User: The target is a bacterial response regulator receiver protein: MKSIDILIADDEPHIVRALSFIFSKAGFVVDTAVNGEEALSKCRSLTPRIAFFDLVMPKLDGIQLCQLIKAETRQQTPYIIILTCKGQDIDKEMCLTAGANDFMTKPFSPKEVMEKVRFLLGEE

The starting nanobody, numbered sequentially along its chain, is: QVQLQESGGGLVQAGGSLRLSCAASGSISSNAIYTWYRQAPGKQREWVATMFYNGTIVYASSVEGRFTLSRDNAKNTVYLQMNSLKPEDTAVYYCNLIEGKKGYWGQGTQVTVSS

In silico complex, binder last:
């Protein structure tokens, strides 16, 4: 079974490209998804350690995706970071109840994003 | 304490139909999430369709328009109506139920679509 470090799911291509570039340059194994169906499939097949899910995506939204992934009782689940926009009205309690672990607001700095990932993965 | 039993699988010719059932035993809240997955030999388990607690139903792209998910609350049963079946639909179909933070799985029912 092939595993990856990070999965990035967002239907905005520039977000996917930016995050993928940042993490790939740092040596992480990254894959991407442009909708919730693709993201669910890749979470099951690639078992990422960290997953970034945009809150709003086609097919399965970020909350629905969390609900389906966290129901996998016999497999390791990723640490899920929900991507939000500044000013977006978010029910964080609903996201946390669904299984989200953290949130990050767009736009994000490369430094902030990298620091969070390195901390979560316990890198040294 | 929930147990799931799938039924309705079998052998069918391409273009045919089958209806799968997933009966849940025990006390099930109205907030349950029902999902069908399938797994073909040598392939990863694939998401098919989900009914969320608010009644929203979402289908995988490969089955949308051909499969219909429905629920009978009086019988604690969900159904997957599969029309216009294709050989690539051949798989073991698994029912999954999420209630709160607990997930429950059935043992699966085989669907075989001959060309």
């Amino acid at each position: 079974m092939k595993s990856i470090d990070i999965l990035i799911a967002d239907d905005e291509p520039h977000i996917v490209r930016a995050l993928s570039f940042i993490f790939s340059k740092a040596g992480f194994v990254v894959d991407t998804a442009v909708n919730g169906e693709e993201a669910l499939s890749k979470c099951r097949s690639l078992t990422p350690r960290i997953a970034f899910f945009d809150l709003v995506m086609p097919k399965l939204d970020g909350i629905q995706l969390c609900q389906l992934i966290k129901a996998e009782t016999r497999q390791q689940t990723p640490y899920i970071i929900i991507l939000t926009c500044k000013g977006q009205d978010i029910d964080k309690e609903m996201c946390l109840t669904a299984g989200a672990n953290d949130f990050m607001t767009k736009p994000f700095s490369p430094k902030e994003v990298m620091e969070k990932v390195r901390f979560l993965l316990g890198e040294e | 304490q929930v147990q799931l039993q799938e039924s309705g699988g079998g052998l069918v010719q391409a273009g045919g139909s089958l209806r799968l059932s997933c009966a849940a035993s025990g006390s099930i809240s109205s907030n349950a999430i029902y999902t069908w997955y399938r797994q073909a030999p040598g392939k990863q388990r694939e998401w098919v369709a989900t009914m969320f607690y608010n009644g929203t139903i979402v289908y995988a792209s490969s089955v949308e328009g051909r499969f219909t998910l429905s629920r009978d609350n009086a019988k604690n049963t969900v159904y997957l109506q599969m029309n216009s079946l294709k050989p690539e639909d051949t798989a073991v179909y698994y029912c999954n139920l999420i209630e709160g933070k607990k997930g429950y799985w059935g043992q699966g029912t085989q669907v075989t679509v001959s060309s």

Expert: All structures and binding outcomes here are computed predictions, not measurements.

User: What does F52T/Y59E/I98M do to the nanobody?

Expert: In the binder's CDR2 loop, F52 rests on target L60, Q64 and L68, and Y59 makes a backbone hydrogen bond to target K59. I98 in CDR3 touches target L68 and A71. Predicted affinity decreases sharply, and no reliable pose emerges. Losing the aromatic ring from a leucine-rich surface may contribute, though the edits cannot be separated. The starting design remains the template, the best so far on which each mutant is built.

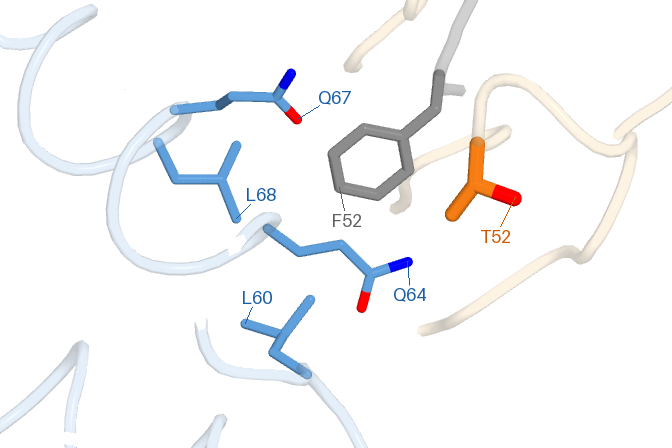
F52T beside target L60, Q64, Q67 and L68, with the old side chain gray, the new one orange and target residues blue. Each close-up shows one of several predicted models, with close polar atoms joined by dashes; the discussion ignores those that don't recur across predictions.

User: How about I33S/F52L/Y53I?

Expert: I33 in CDR1 lies against target Q67, which Y53 in CDR2 only grazes, while F52 covers the target's leucines. This mutant shows a large decrease in predicted affinity and cannot be placed with confidence. All the new side chains are smaller, so they may leave the surface poorly covered.

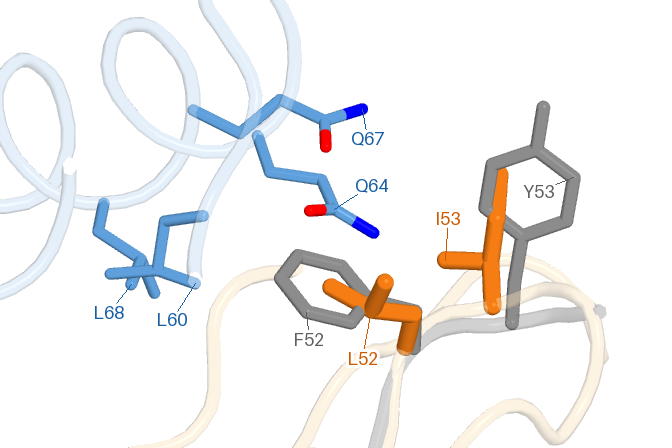
F52L/Y53I laid onto the template's pose, with target L60, Q64, Q67 and L68.

User: What happens with N54D/T56K?

Expert: Both sit in CDR2, where N54 has no lasting target contact and T56 brushes target Q64. Predicted affinity increases, and this mutant becomes the template. D54 still has no steady partner and K56 still only brushes that glutamine, so their contacts do not explain the gain.

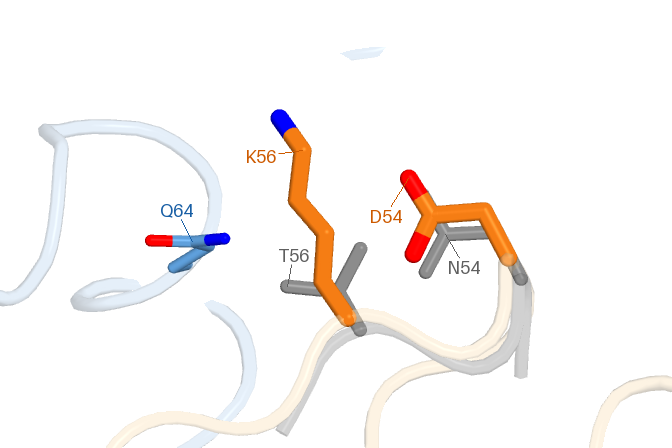
N54D/T56K near target Q64.

User: And I33E/F52V/Y59D?

Expert: I33 meets target Q67, F52 the target's leucines, and Y59 target K59 through a backbone bond. Predicted affinity decreases steeply, leaving no dependable pose. Valine probably covers too little of the hydrophobic surface, and the new carboxylates may be costly to take out of water.

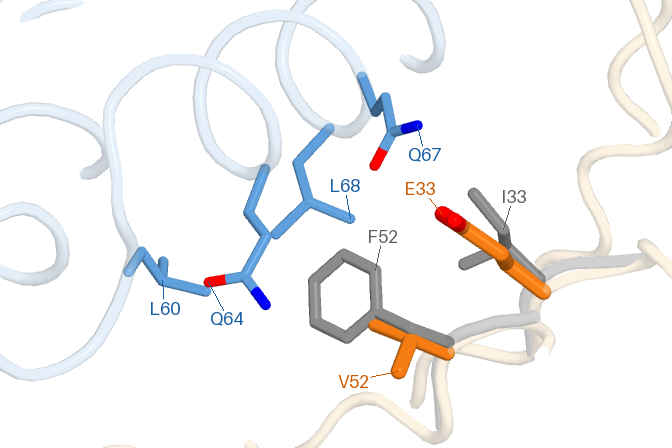
I33E/F52V laid onto the template's pose, with target L60, Q64, Q67 and L68.

User: What comes of T50D/F52I/Y53K?

Expert: Flanking F52 in CDR2, T50 lightly touches target L68, and Y53 target Q67. The result is a large decrease in predicted affinity. The binder adopts a different pose, with D50 forming a salt bridge to target R44, I52 against target E37 and L60, and K53 grazing target K59. The new charge pair apparently cannot make up for the original fit.

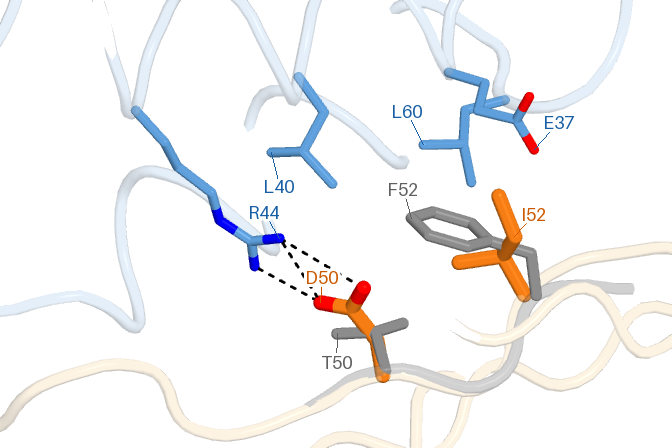
T50D/F52I with target E37, L40, R44 and L60, the old binder laid onto the new pose.

User: How does F52H/Y53F fare?

Expert: F52 sits on target L60, Q64 and L68, with Y53 just reaching target Q67. Predicted affinity decreases greatly, and the pose is uncertain. Both positions stay aromatic, but histidine is smaller and more polar than phenylalanine, which may suit the leucines poorly.

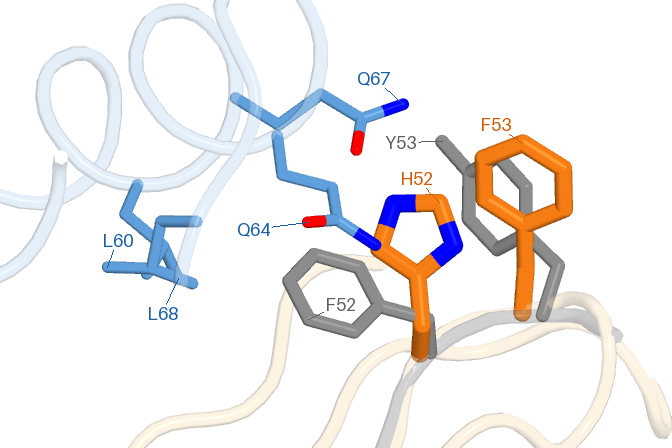
F52H/Y53F laid onto the template's pose, with target L60, Q64, Q67 and L68.

User: What about F52Y/V58G?

Expert: In the template, V58 of CDR2 leans on target K59 and L60, sharing that leucine with binder F52. Predicted affinity decreases heavily, with no trustworthy pose. Glycine removes a side chain and loosens the backbone, while tyrosine adds a hydroxyl that may be hard to bury. Either could be responsible.

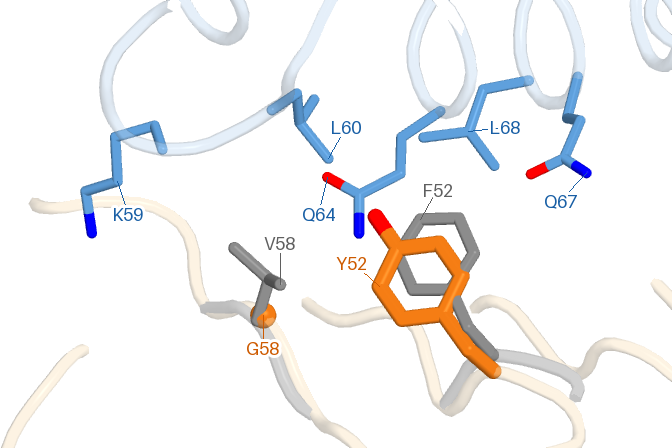
F52Y/V58G laid onto the template's pose, with target K59, L60, Q64, Q67 and L68.

User: What is the effect of T50M/Y53H?

Expert: T50 and Y53 make only glancing contact with target L68 and Q67, respectively. Predicted affinity decreases sharply and the binder has no clear placement, even with F52 intact. Methionine may be too long for the space at 50, although histidine could also contribute.

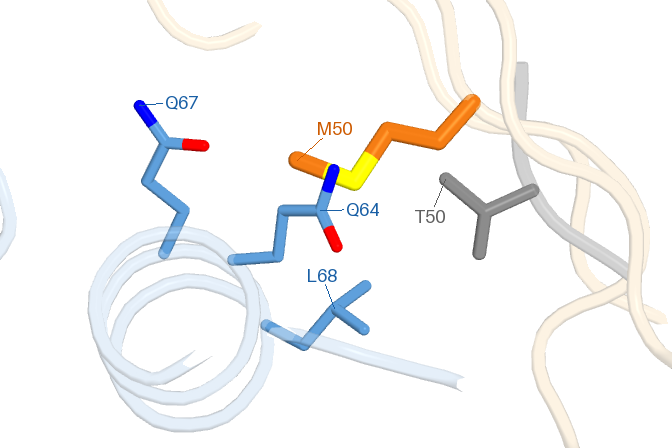
T50M beside target Q64, Q67 and L68.

User: And T50N/F52L/V58P?

Expert: T50 skims target L68, F52 spans target L60, Q64 and L68, and V58 meets target K59 and L60. A large decrease in predicted affinity follows, without a credible pose. Besides the loss of the ring, proline may distort the backbone next to binder Y59 and its hydrogen bond.

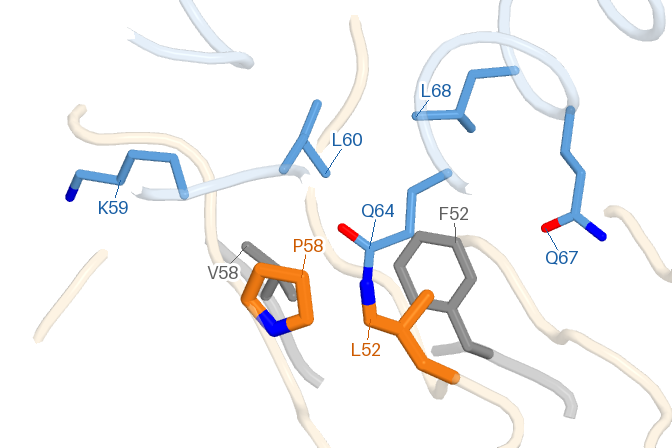
F52L/V58P with target K59, L60, Q64, Q67 and L68.

User: What does F52L/N96D/I98T give?

Expert: F52 covers the target's leucines, while in CDR3, N96 grazes target A71 and I98 presses against it. Predicted affinity decreases greatly. In an altered pose, L52 touches target Q64, Q67 and L68 but misses L60, D96 forms a salt bridge with target R74, and T98 has no stable contact. The lost hydrophobic packing probably outweighs the added charge pair.

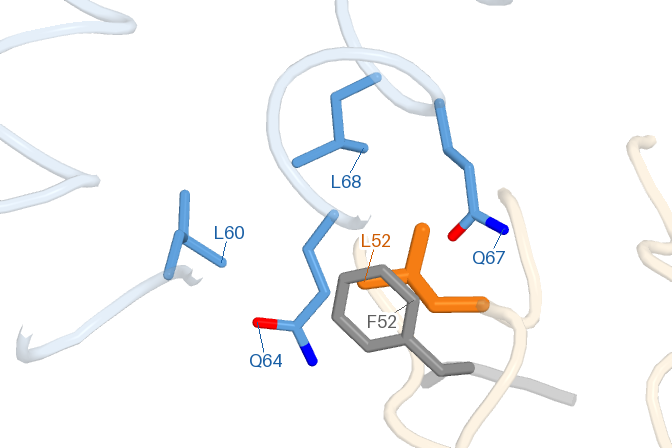
F52L with target L60, Q64, Q67 and L68.

User: How about I33H/T35M/V58W?

Expert: In CDR1, I33 rests on target Q67 and T35 just reaches target L68, while V58 lies on target K59 and L60. This mutant decreases predicted affinity by a wide margin and yields no reliable complex. The larger side chains may crowd the interface.

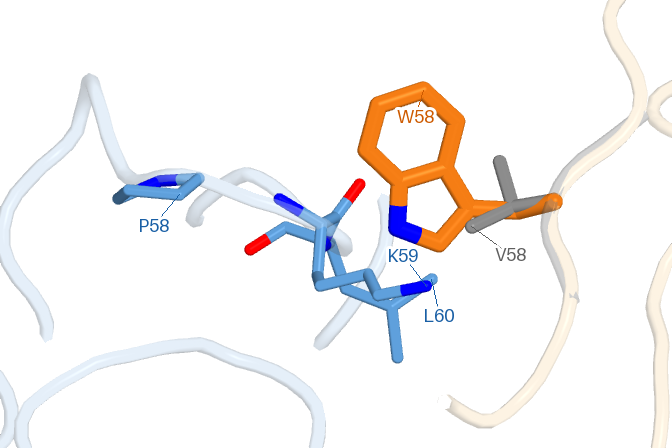
V58W laid onto the template's pose, with target P58, K59 and L60.

User: What happens with I33N/K56E/N96F?

Expert: I33 contacts target Q67, and K56 and N96 brush target Q64 and A71, respectively. Predicted affinity decreases steeply, and the pose is unresolved. Added polarity at 33, reversed charge at 56 and bulk at 96 are all plausible causes.

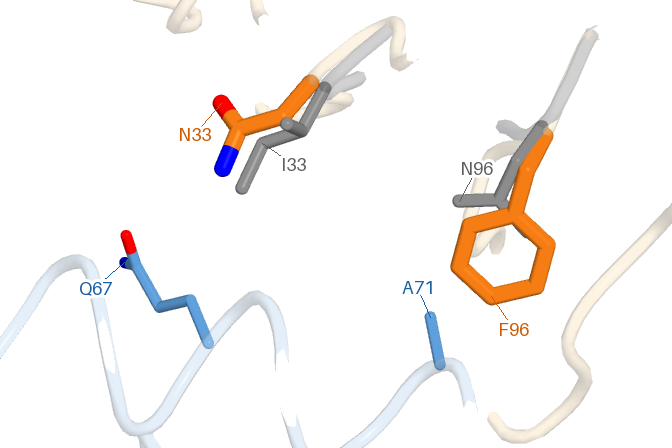
I33N/N96F laid onto the template's pose, with target Q67 and A71.

User: And T50A/I98V?

Expert: T50 lightly touches target L68, and I98 sits against target A71. Predicted affinity decreases, so the template stays. V98 keeps its contact, but A50 has no steady one. Elsewhere, binder S61 gains a hydrogen bond to target K59, V58 stops touching that lysine, and binder R45 loses its backbone hydrogen bond to target R44. The smaller side chains may let the interface settle less favorably.

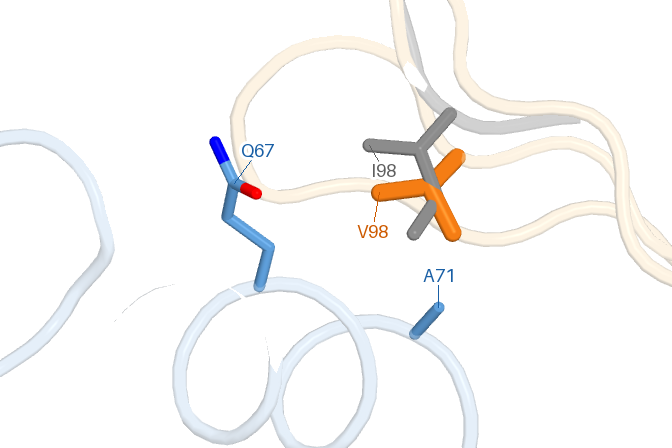
I98V beside target Q67 and A71.

User: What comes of Y53A/K101Q/K102V?

Expert: Y53 grazes target Q67, while K101 and K102 in CDR3 have no persistent target contact. Here predicted affinity increases, making this mutant the template. Q101 lies against target K70 and hydrogen bonds to the backbone of target T97, whereas A53 and V102 make no steady contact. Neutral glutamine probably suits a neighboring lysine better than another positive charge does, though its effect is not isolated.

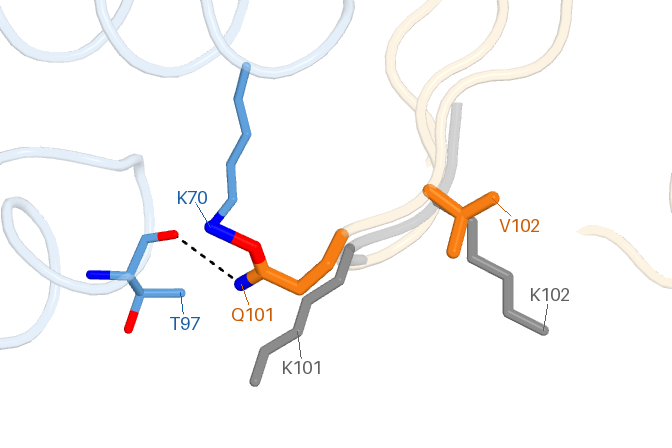
K101Q/K102V with target K70 and T97.

User: How does S29L/G100N fare?

Expert: Neither S29 in CDR1 nor G100 in CDR3 consistently touches the target. Predicted affinity is essentially unchanged, and the edits are not kept. L29 and N100 also lack steady contacts, which likely explains why they matter little.

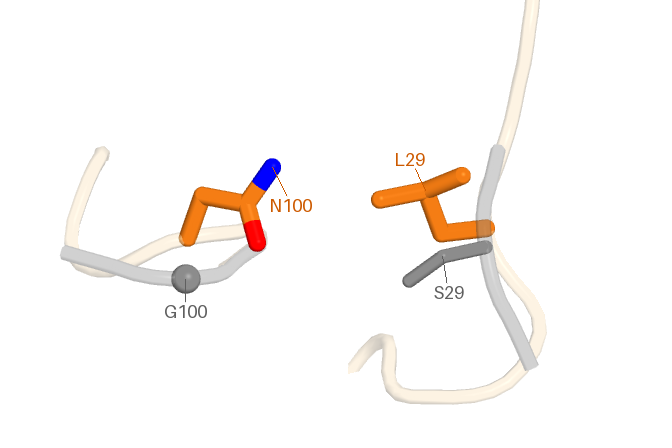
S29L/G100N, with no target residue close enough to draw.

User: What about F52L/V58L/Y59D?

Expert: F52 and V58 share target L60, and Y59 has its backbone bond to target K59. Predicted affinity decreases sharply, with no convincing pose. The new leucines remain hydrophobic, so shape may matter, but the aspartate could also disturb this stretch.

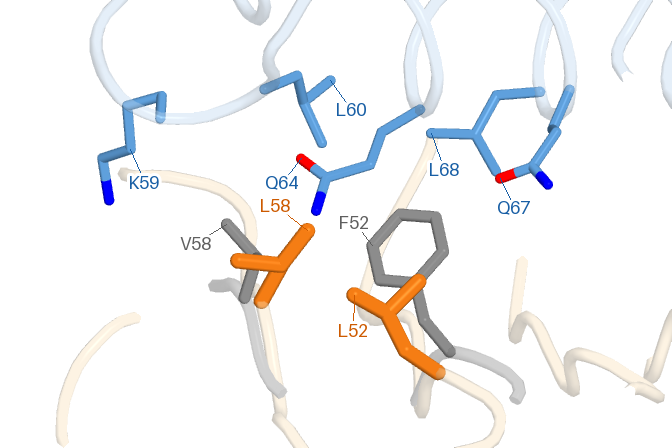
F52L/V58L with target K59, L60, Q64, Q67 and L68.

User: What does F52W/Q101T do?

Expert: F52 contacts target L60, Q64 and L68, and Q101 engages target K70 and T97. There is a large decrease in predicted affinity, and no pose can be trusted. Tryptophan may be too bulky for the site, and threonine too short to reach the target's backbone.

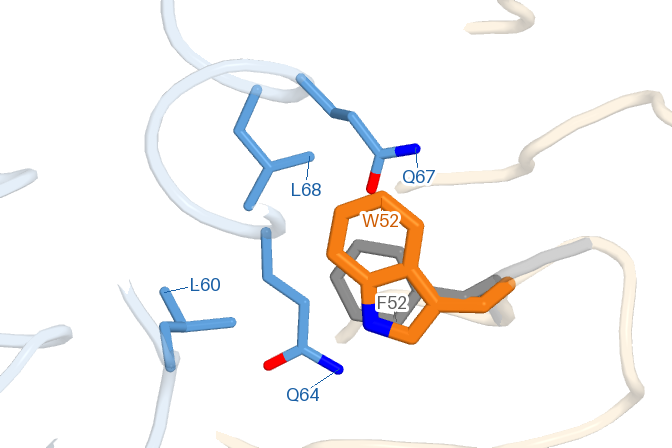
F52W laid onto the template's pose, with target L60, Q64, Q67 and L68.

User: Which design is best overall, and what does this target want?

Expert: The best carries Y53A/N54D/T56K/K101Q/K102V, with a confidently modelled interface and predicted affinity far above the start: QVQLQESGGGLVQAGGSLRLSCAASGSISSNAIYTWYRQAPGKQREWVATMFADGKIVYASSVEGRFTLSRDNAKNTVYLQMNSLKPEDTAVYYCNLIEGQVGYWGQGTQVTVSS

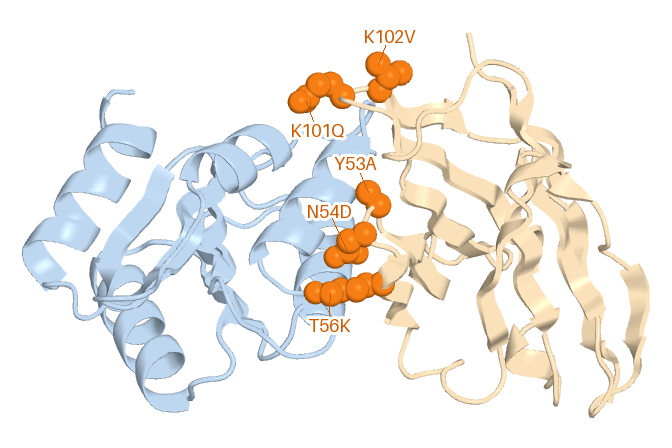
The final complex, with the target pale blue, the binder pale orange and side chains that differ from the start as orange spheres.

The predictions favor a preserved hydrophobic center: binder F52 on target L60, Q64 and L68, with branched nonpolar I33, V58 and I98 on target Q67, L60 and A71, respectively. Every mutant replacing F52 fares far worse, though each also carries other edits.

The framework contributes contacts that no edit tests. Binder W47 lies on target E37, L40 and L60, binder Y37 and R45 meet target R44, and binder Q44 touches target M1 and S45. Binder S61 hydrogen bonds to target E37, while target K59 takes a salt bridge from binder E64 and a backbone bond from binder Y59.

The predicted gains come at the rim, from mutants that include lysine at 56 and a long, neutral hydrogen-bonding side chain at 101. The predictions favor keeping those changes along with T50, and avoiding edits that shrink, enlarge or add charge to the center, even when they offer a new salt bridge.